Q: The target is a putative DNA-binding protein of the MmcQ/YjbR family, from Hymenobacter.

Target sequence: MTVAELQAICHTHAGVTESIKWDNHLCFCVGEKMFLVTAPDGFPVSAAFKVTDDEFDELRSQPGFAAHQYLGRFKWVYLDDVRRLDAAQWRHYIGESYQLIFAKLPAKLRRQLHA

Starting minibinder: QHERFNYRDGFRLLGRIAEEPDFRRLPPAEKTARFREALKARFGDSIPDEKAERVARELRAMFDQ

This is the structural model for those sequences.
């Protein structure tokens, strides 16, 4: 799994934008809210994303995963190497993080993105 | 004398503020202002005003879940 492959998966979802935040993090957003953050210059490339409560408890105990240092209370996980997951797993977690964040958007914006 | 700005200390500072009960009740613009003022108080001139405003907006969006 590469940054380019993660980008391709993210952009299958409606209203996705990219920005560089905090000098060196590539952030994928919907409605100005992040759903996937990656450090594309990292060695290895790391990422963070939102998961369900059950997945948070399961993933944080697996090798390479941790509760996100700053967003763990919102059920974000940190993964130290994006290559630990295959393409099918990334499609699942990206899609899920996107939907969890999309659900938090203002109703007006959610309607606009459904159009 | 102010500390030199860095994202680790900035995230830690604003993350603590975001947990305060009074902060959670604020409108988004006031949350951003509270963050900007905290960054300027901690880091002074090592974080330019324009960067402080940008970082405050980004972290408000990040912590406001």
């Amino acid at each position: 799994m590469t940054v380019a492959e993660l980008q391709a998966i993210c952009h299958t979802h409606a209203g996705v934008t990219e920005s560089i935040k905090w000098d060196n993090h590539l952030c994928f957003c919907v409605g100005e809210k992040m759903f996937l953050v990656t450090a594309p210059d990292g060695f290895p490339v790391s990422a963070a994303f939102k998961v369900t409560d059950d997945e948070f408890d399961e993933l944080r105990s697996q090798p390479g995963f941790a509760a996100h240092q700053y967003l763990g209370r919102f059920k974000w996980v940190y993964l130290d190497d994006v290559r630990r997951l295959d393409a099918a797993q990334w499609r699942h977690y990206i899609g899920e993080s996107y939907q969890l964040i999309f659900a938090k958007l203002p109703a007006k914006l959610r309607r606009q993105l459904h159009a | 004398q102010h500390e030199r700005f860095n994202y680790r200390d900035g995230f830690r500072l604003l993350g603590r503020i975001a947990e305060e009960p009074d902060f959670r009740r604020l409108p988004p613009a006031e949350k951003t202002a509270r963050f900007r003022e905290a960054l300027k108080a901690r880091f002074g001139d090592s974080i330019p005003d324009e960067k402080a405003e940008r970082v405050a907006r980004e972290l408000r969006a990040m912590f406001d879940q």

A: All structures and outcomes here are computed predictions, not laboratory measurements.

Q: What does A18L do to the binder?

A: It ranks lower. Ala18, in the binder's first helix, only grazes the target's Arg73, and with leucine there the complex cannot be modelled with confidence. The larger side chain may not fit beside the arginine.

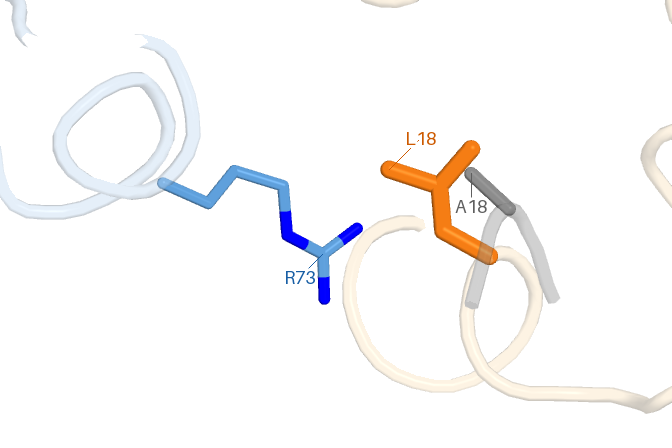
A18L near the target's Arg73, with the old side chain in gray, the new one in orange and target residues in blue. These views use one predicted model apiece and draw its polar contacts as dashes; only those that persist from model to model count as bonds in the text.

Q: And E58D, in the third helix?

A: It is predicted to be beneficial and becomes the current lead. Glu58 rests against the target's Lys21 and hydrogen-bonds to its Trp22. Aspartate gives up that bond but forms a salt bridge with Lys21, so the shorter side chain probably places the charge better. Elsewhere, the binder's Gln65 gains a hydrogen bond to the target's Lys50, though its Arg60 comes near the like-charged Lys33.

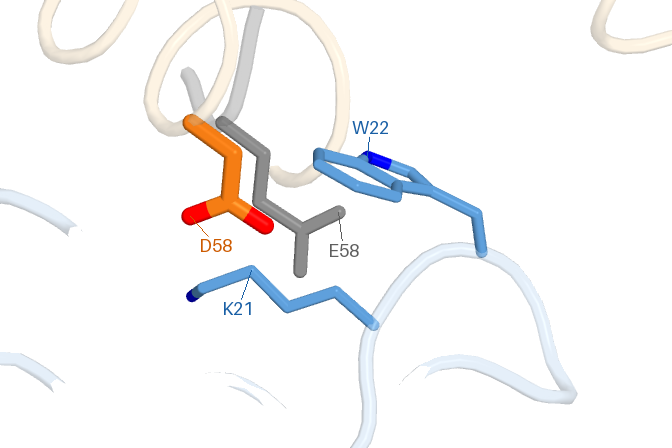
E58D with the target's Lys21 and Trp22.

Q: How does L59F/Q65D fare on that background?

A: It ranks far lower. In the current lead, Leu59 lies against the target's Trp22, while the C-terminal Gln65 touches Phe74 and Trp76 and hydrogen-bonds to Lys50 and Trp76. The variant has no reliable binding arrangement. Crowding at 59 or a shorter, charged residue at 65 could each be responsible.

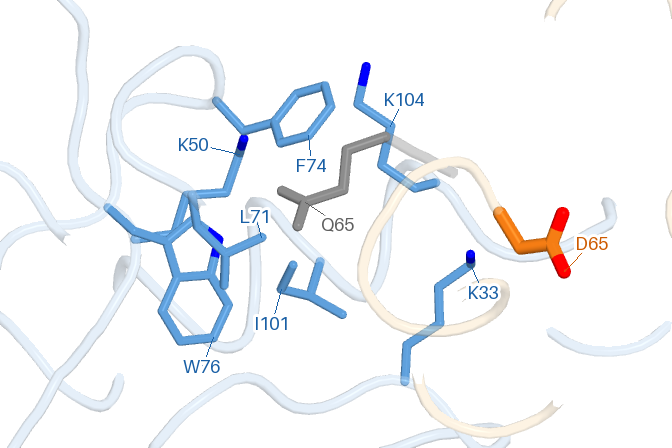
Q65D, laid onto the earlier design's pose, with target residues including Lys50, Phe74 and Trp76.

Q: What about Q65M alone?

A: The calculation disfavors it. Methionine stays against the target's Phe74 and Trp76, reaches Ile101, and adds a backbone hydrogen bond with Lys104. It loses glutamine's bonds to Lys50 and Trp76, however, and the extra nonpolar contact apparently does not repay them.

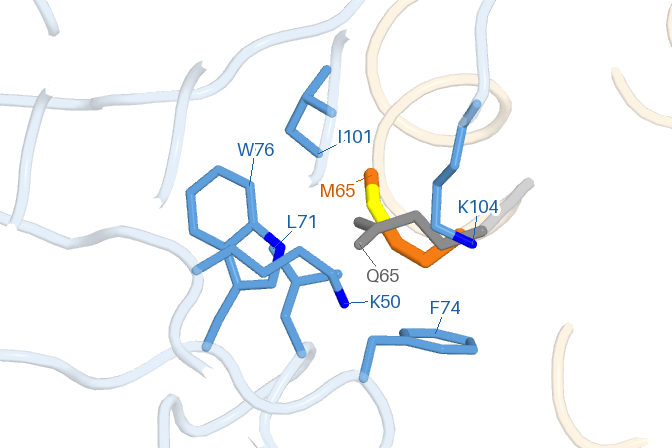
Q65M among target residues including Lys50, Trp76, Ile101 and Lys104.

Q: What happens with F11I, in the first helix?

A: It is predicted to be very harmful. The binder's Phe11 meets two target aromatics, Trp22 and Tyr70, and with isoleucine the docking becomes uncertain. A shorter, branched side chain presumably cannot stand in for the broad, flat ring.

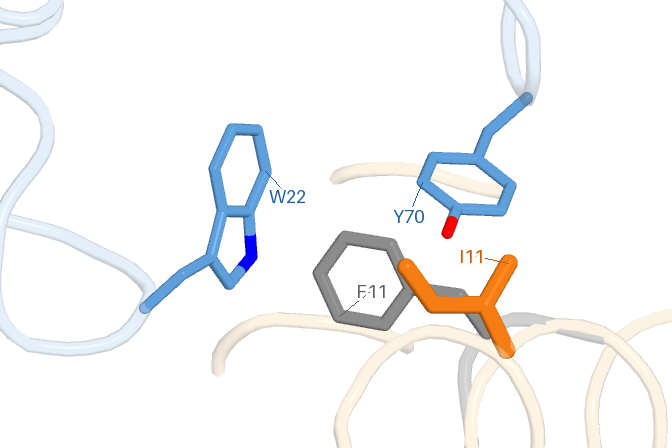
F11I with the target's Trp22 and Tyr70.

Q: And F11V/D64W?

A: This variant ranks much lower, again without a trustworthy placement. Valine removes the ring that meets Trp22 and Tyr70. Tryptophan adds bulk in the binder's tail, where the backbone of Asp64 hydrogen-bonds to the target's Lys33. The isoleucine result makes position 11 a suspect, but the two effects cannot be separated.

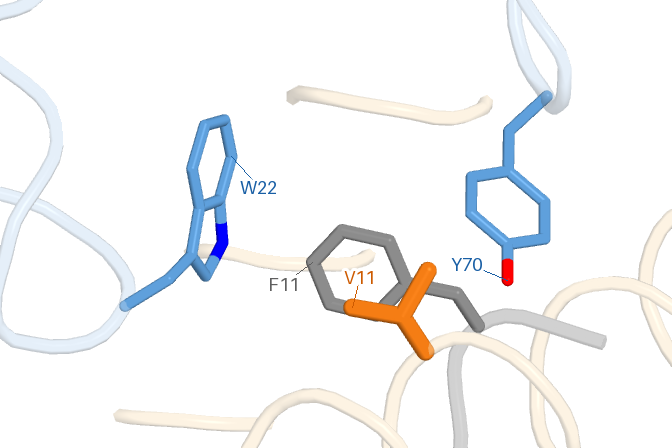
F11V with the target's Trp22 and Tyr70.

Q: How does Y7V compare with the current lead?

A: It is predicted to be deleterious. Tyr7, in the first helix, touches the target's Trp22 and Asp23 and hydrogen-bonds to the latter. Valine keeps only the Trp22 contact, which suggests that tyrosine's reach and hydroxyl are useful here.

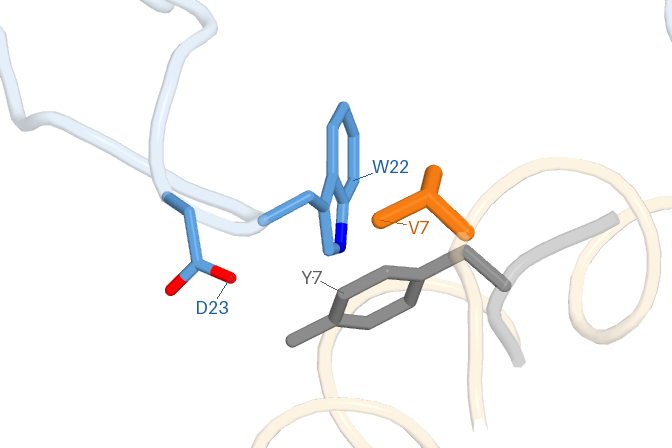
Y7V with the target's Trp22 and Asp23.

Q: What does M62L do, in the third helix?

A: It ranks lower. Leucine touches the same target residues as methionine, namely Trp22, Met34 and Leu71, so the contacts do not explain the drop. Its branched shape may fit less well than an unbranched chain.

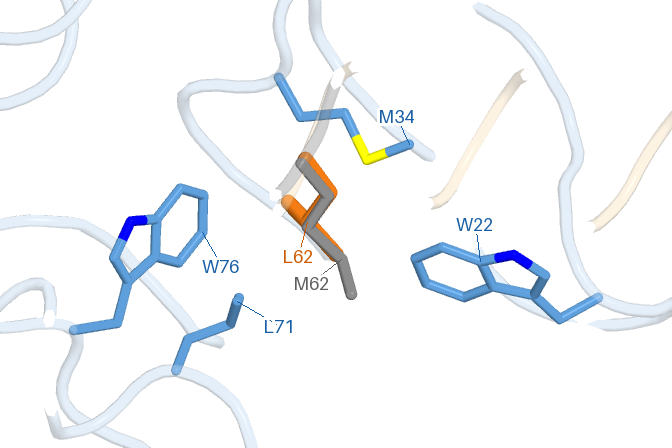
M62L with the target's Trp22, Met34, Leu71 and Trp76.

Q: And its neighbor, with A61I?

A: The calculation strongly favors it, and it becomes the current lead. Ala61 offers only a backbone hydrogen bond to the target's Lys33, whereas isoleucine lies against both Glu32 and Lys33. Charged residues have nonpolar stems, which a larger hydrophobic side chain can cover.

Salt bridges also appear from the binder's Arg57 to Glu32 and from its Asp64 to Lys33, and Arg60 no longer sits close to Lys33. The gain plausibly reflects this whole patch fitting better.

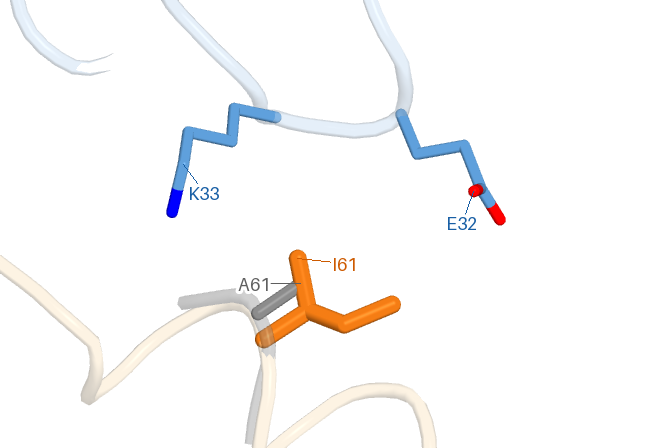
A61I with the target's Glu32 and Lys33.

Q: What comes of R8P/M62Q?

A: The pair is predicted to be harmful. Arg8 only brushes the target's Gln69 and Tyr70, while proline sits against Tyr70, as the binder's Arg12 now does. Gln62 leaves Trp22 and Leu71, lying along Lys33 and Met34 and hydrogen-bonding to the Met34 backbone. The Asp64 salt bridge, the Gln65 bond to Lys50 and the Phe63 contact with Leu71 disappear. Proline may strain the first helix, but neither edit is tested alone.

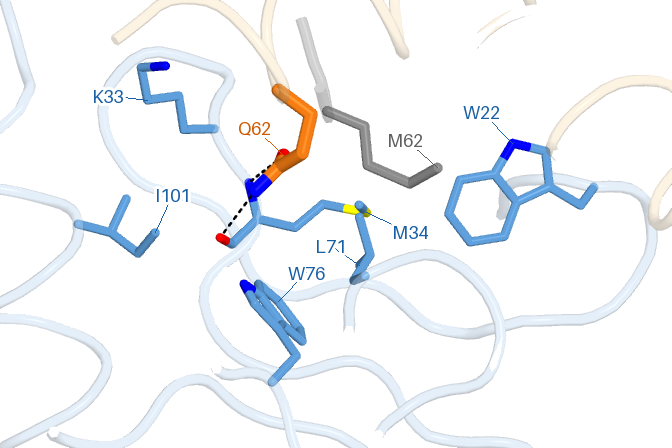
M62Q among target residues including Trp22, Lys33, Met34 and Leu71.

Q: How about K51N/Q65R?

A: It ranks far lower. Lys51, in the third helix, is only just within reach of the target's Asp23, and asparagine makes no consistent contact. Arg65 loses glutamine's links to Lys50, Phe74 and Trp76 and merely skims Lys104. The Asp64 salt bridge also goes. A positive charge near the target's lysines may be unwelcome, though either edit could contribute.

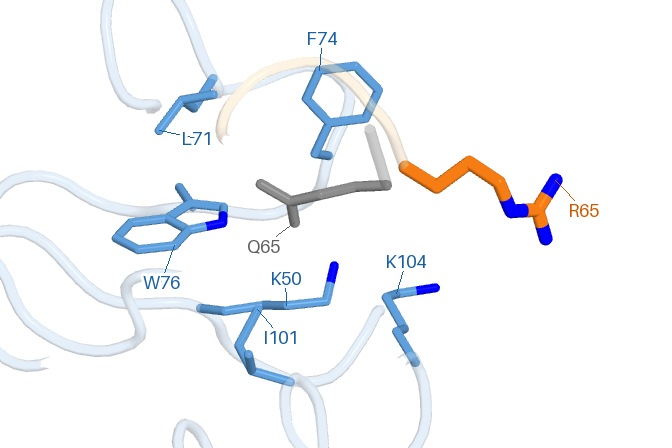
Q65R among target residues including Lys50, Phe74, Trp76 and Lys104.

Q: What is the outcome for A18S/M62Q?

A: It is predicted to be helpful and is carried forward as the current lead. Serine turns alanine's faint contact with the target's Arg73 into a hydrogen bond while adding little bulk. Gln62 again trades the Trp22 and Leu71 contacts for a bond to the Met34 backbone.

The binder's Lys51 gains a salt bridge with Asp23, and its Arg12 meets Tyr70. Meanwhile Asp64 loses its salt bridge and Gln65 lets go of Lys50 and Phe74. Since M62Q appears in both a lower-ranked and a higher-ranked pair, its own contribution is unclear.

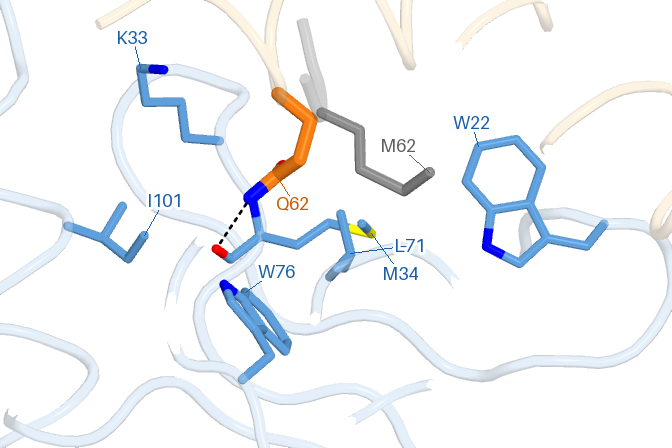
M62Q with target residues including Trp22, Met34 and Leu71.

Q: From there, what does F11M/Q62E do?

A: It is strongly disfavored. Met11 still touches the target's Trp22 and Tyr70, and Glu62 keeps the bond to the Met34 backbone, so the direct contacts explain little. Elsewhere, Asp58 loses its salt bridge with Lys21, Arg12 leaves Tyr70, and Asp64 loses its backbone bond to Lys33. The missing ring or the added charge might be unsettling the fit.

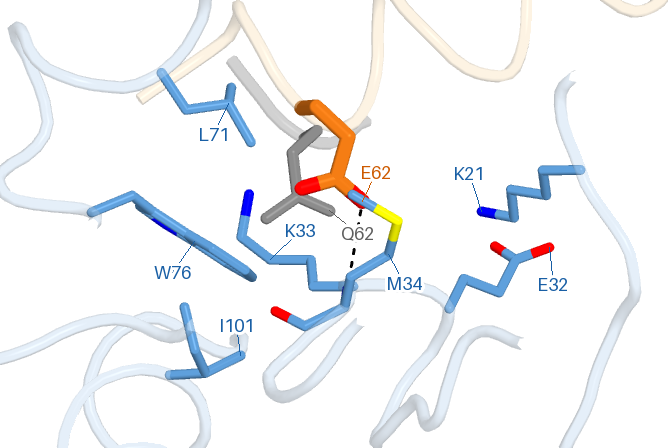
Q62E among target residues including Lys21, Glu32, Lys33 and Met34.

Q: And F11I on this background?

A: It ranks lower, though less severely than before. This time there is an interface to inspect: isoleucine keeps the target's Tyr70 but loses Trp22, and the Lys51 salt bridge with Asp23 disappears. Phenylalanine seems better suited to spanning the two aromatics.

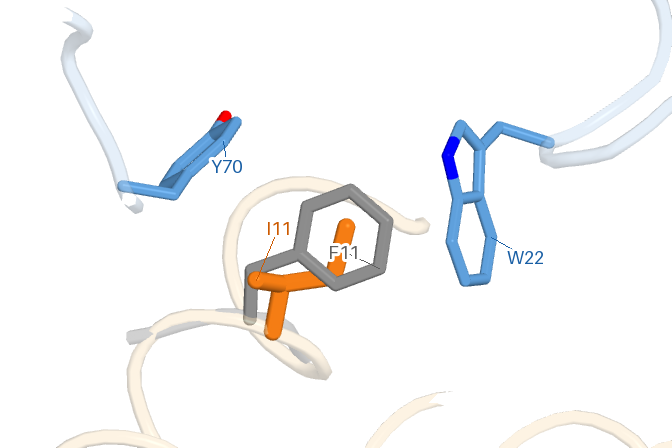
F11I beside the target's Trp22 and Tyr70.

Q: What if two positions return to their starting residues, with D58E/Q62M?

A: That is predicted to be neutral, so the current lead stays. Glu58 swaps the salt bridge with the target's Lys21 for a hydrogen bond to Trp22. Met62 gives up the backbone bond and regains Trp22 and Leu71. In the binder's tail, Asp64 and Gln65 recover contacts, while Arg12 and Lys51 lose theirs. The two networks appear comparable, although opposing effects of the edits could be cancelling.

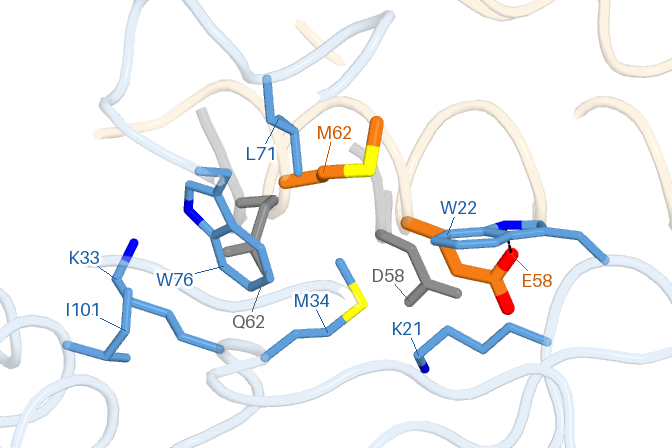
Q62M and D58E with target residues including Lys21, Trp22, Met34 and Leu71.

Q: How does F11M/R12T fare?

A: It is predicted to be highly deleterious. Methionine again reaches the target's Trp22 and Tyr70, but threonine hardly meets Tyr70, which Arg12 lies against. The binder's Ile61 also loses its side-chain contact with Lys33. Both variants containing Met11 fall sharply, hinting that touching the aromatics is not enough, but each carries a second edit.

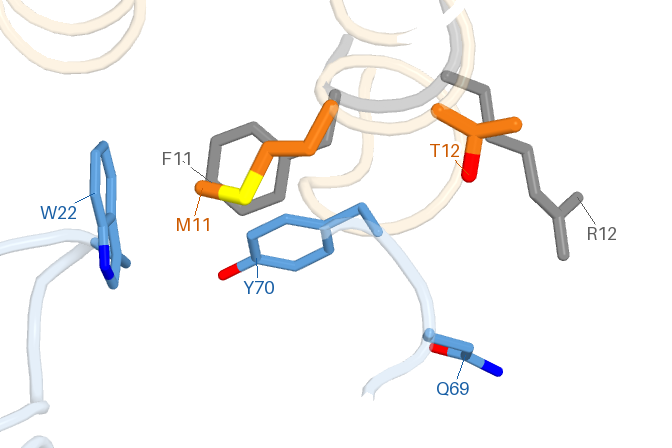
F11M and R12T with the target's Trp22, Gln69 and Tyr70.

Q: What about D64E, in the tail?

A: It is predicted to be harmless but brings no gain, and Asp64 is kept. Either residue hydrogen-bonds to the target's Lys33 through the backbone, which probably explains why lengthening the side chain matters little.

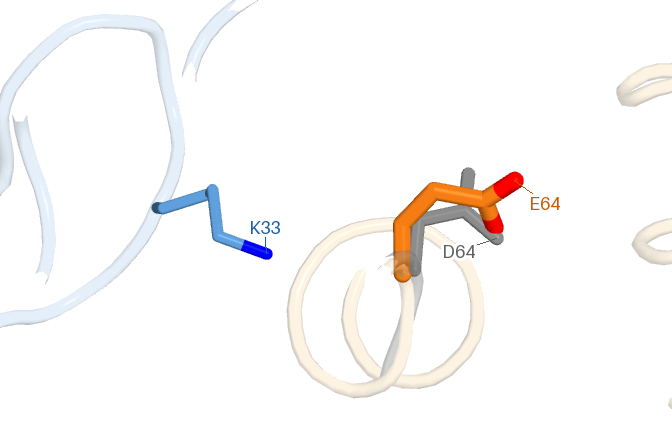
D64E with the target's Lys33.

Q: And E19W, in the first helix?

A: It ranks much lower. Glu19 lies against the target's Arg73 and forms a salt bridge with it. Tryptophan preserves the contact but cannot pair charges, and the binder's Arg12 also leaves Tyr70. Although aromatic rings can stack with arginine, this site seems to prefer an acid.

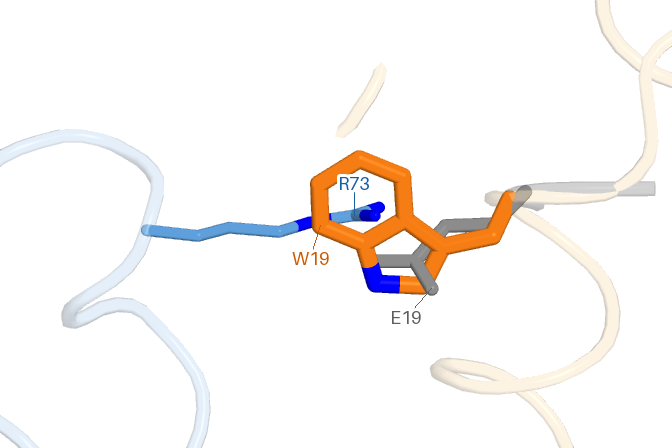
E19W with the target's Arg73.

Q: What does D58I do?

A: The calculation strongly disfavors it. Isoleucine touches the target's Lys21 and Trp22, as aspartate does, but the salt bridge is gone. The binder's Arg12 and Ile61 also lose side-chain contacts with Tyr70 and Lys33. Both acids tried at 58 make a polar link to this patch, which isoleucine's side chain cannot supply.

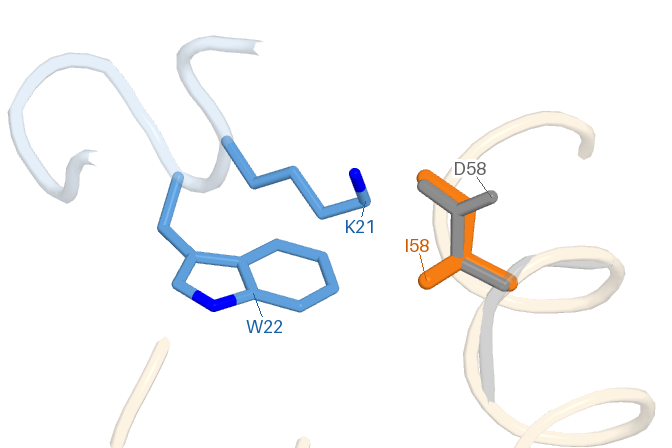
D58I with the target's Lys21 and Trp22.

Q: Which design is best overall?

A: The one combining A18S, E58D, A61I and M62Q. It ranks far higher than the start, and its interface is predicted with confidence.

Final sequence: QHERFNYRDGFRLLGRISEEPDFRRLPPAEKTARFREALKARFGDSIPDEKAERVARDLRIQFDQ

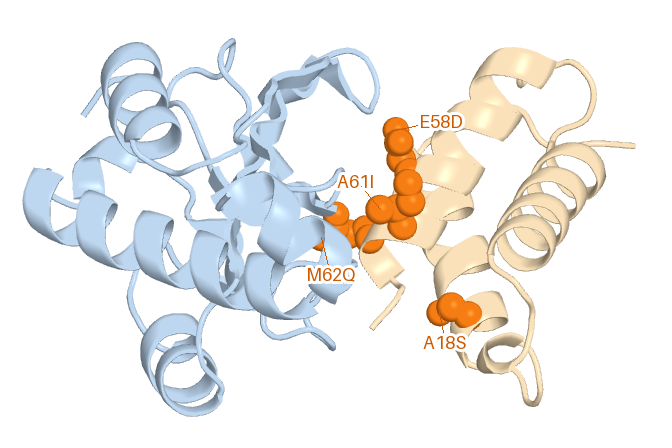
The final complex, with the target in pale blue, the binder in pale orange and the side chains that differ from the start as orange spheres.

Q: What does this target want from a binder?

A: The predictions favor nonpolar and aromatic contact around the target's Trp22 and Tyr70, bordered by matched charges. On the binder's first helix, that means phenylalanine at 11 to span both rings and tyrosine at 7 to reach Asp23 as well. The target's Arg73 is best met by glutamate at 19, with a small residue such as serine at 18.

On the third helix, the calculation favors an acid at 58 beside Lys21 and isoleucine at 61 against Glu32 and Lys33, the edit with the largest predicted gain. Val55 and Leu59 add to the Trp22 contact, Phe63 meets Leu71 and Phe74, and Lys51 and Arg57 pair with Asp23 and Glu32, though none of these is tested alone. Position 62 accommodates methionine or glutamine in suitable combinations, and 64 takes either acid. No replacement tried improves on Gln65, although it makes no notable contact in the final design.

The predictions argue against removing the rings at 7 and 11, putting leucine at 18 or 62, and exchanging the polar side chains at 19, 58 or 65 for hydrophobic ones. Added hydrophobic bulk is favored at 61, where it gains contact without sacrificing a side-chain hydrogen bond or salt bridge.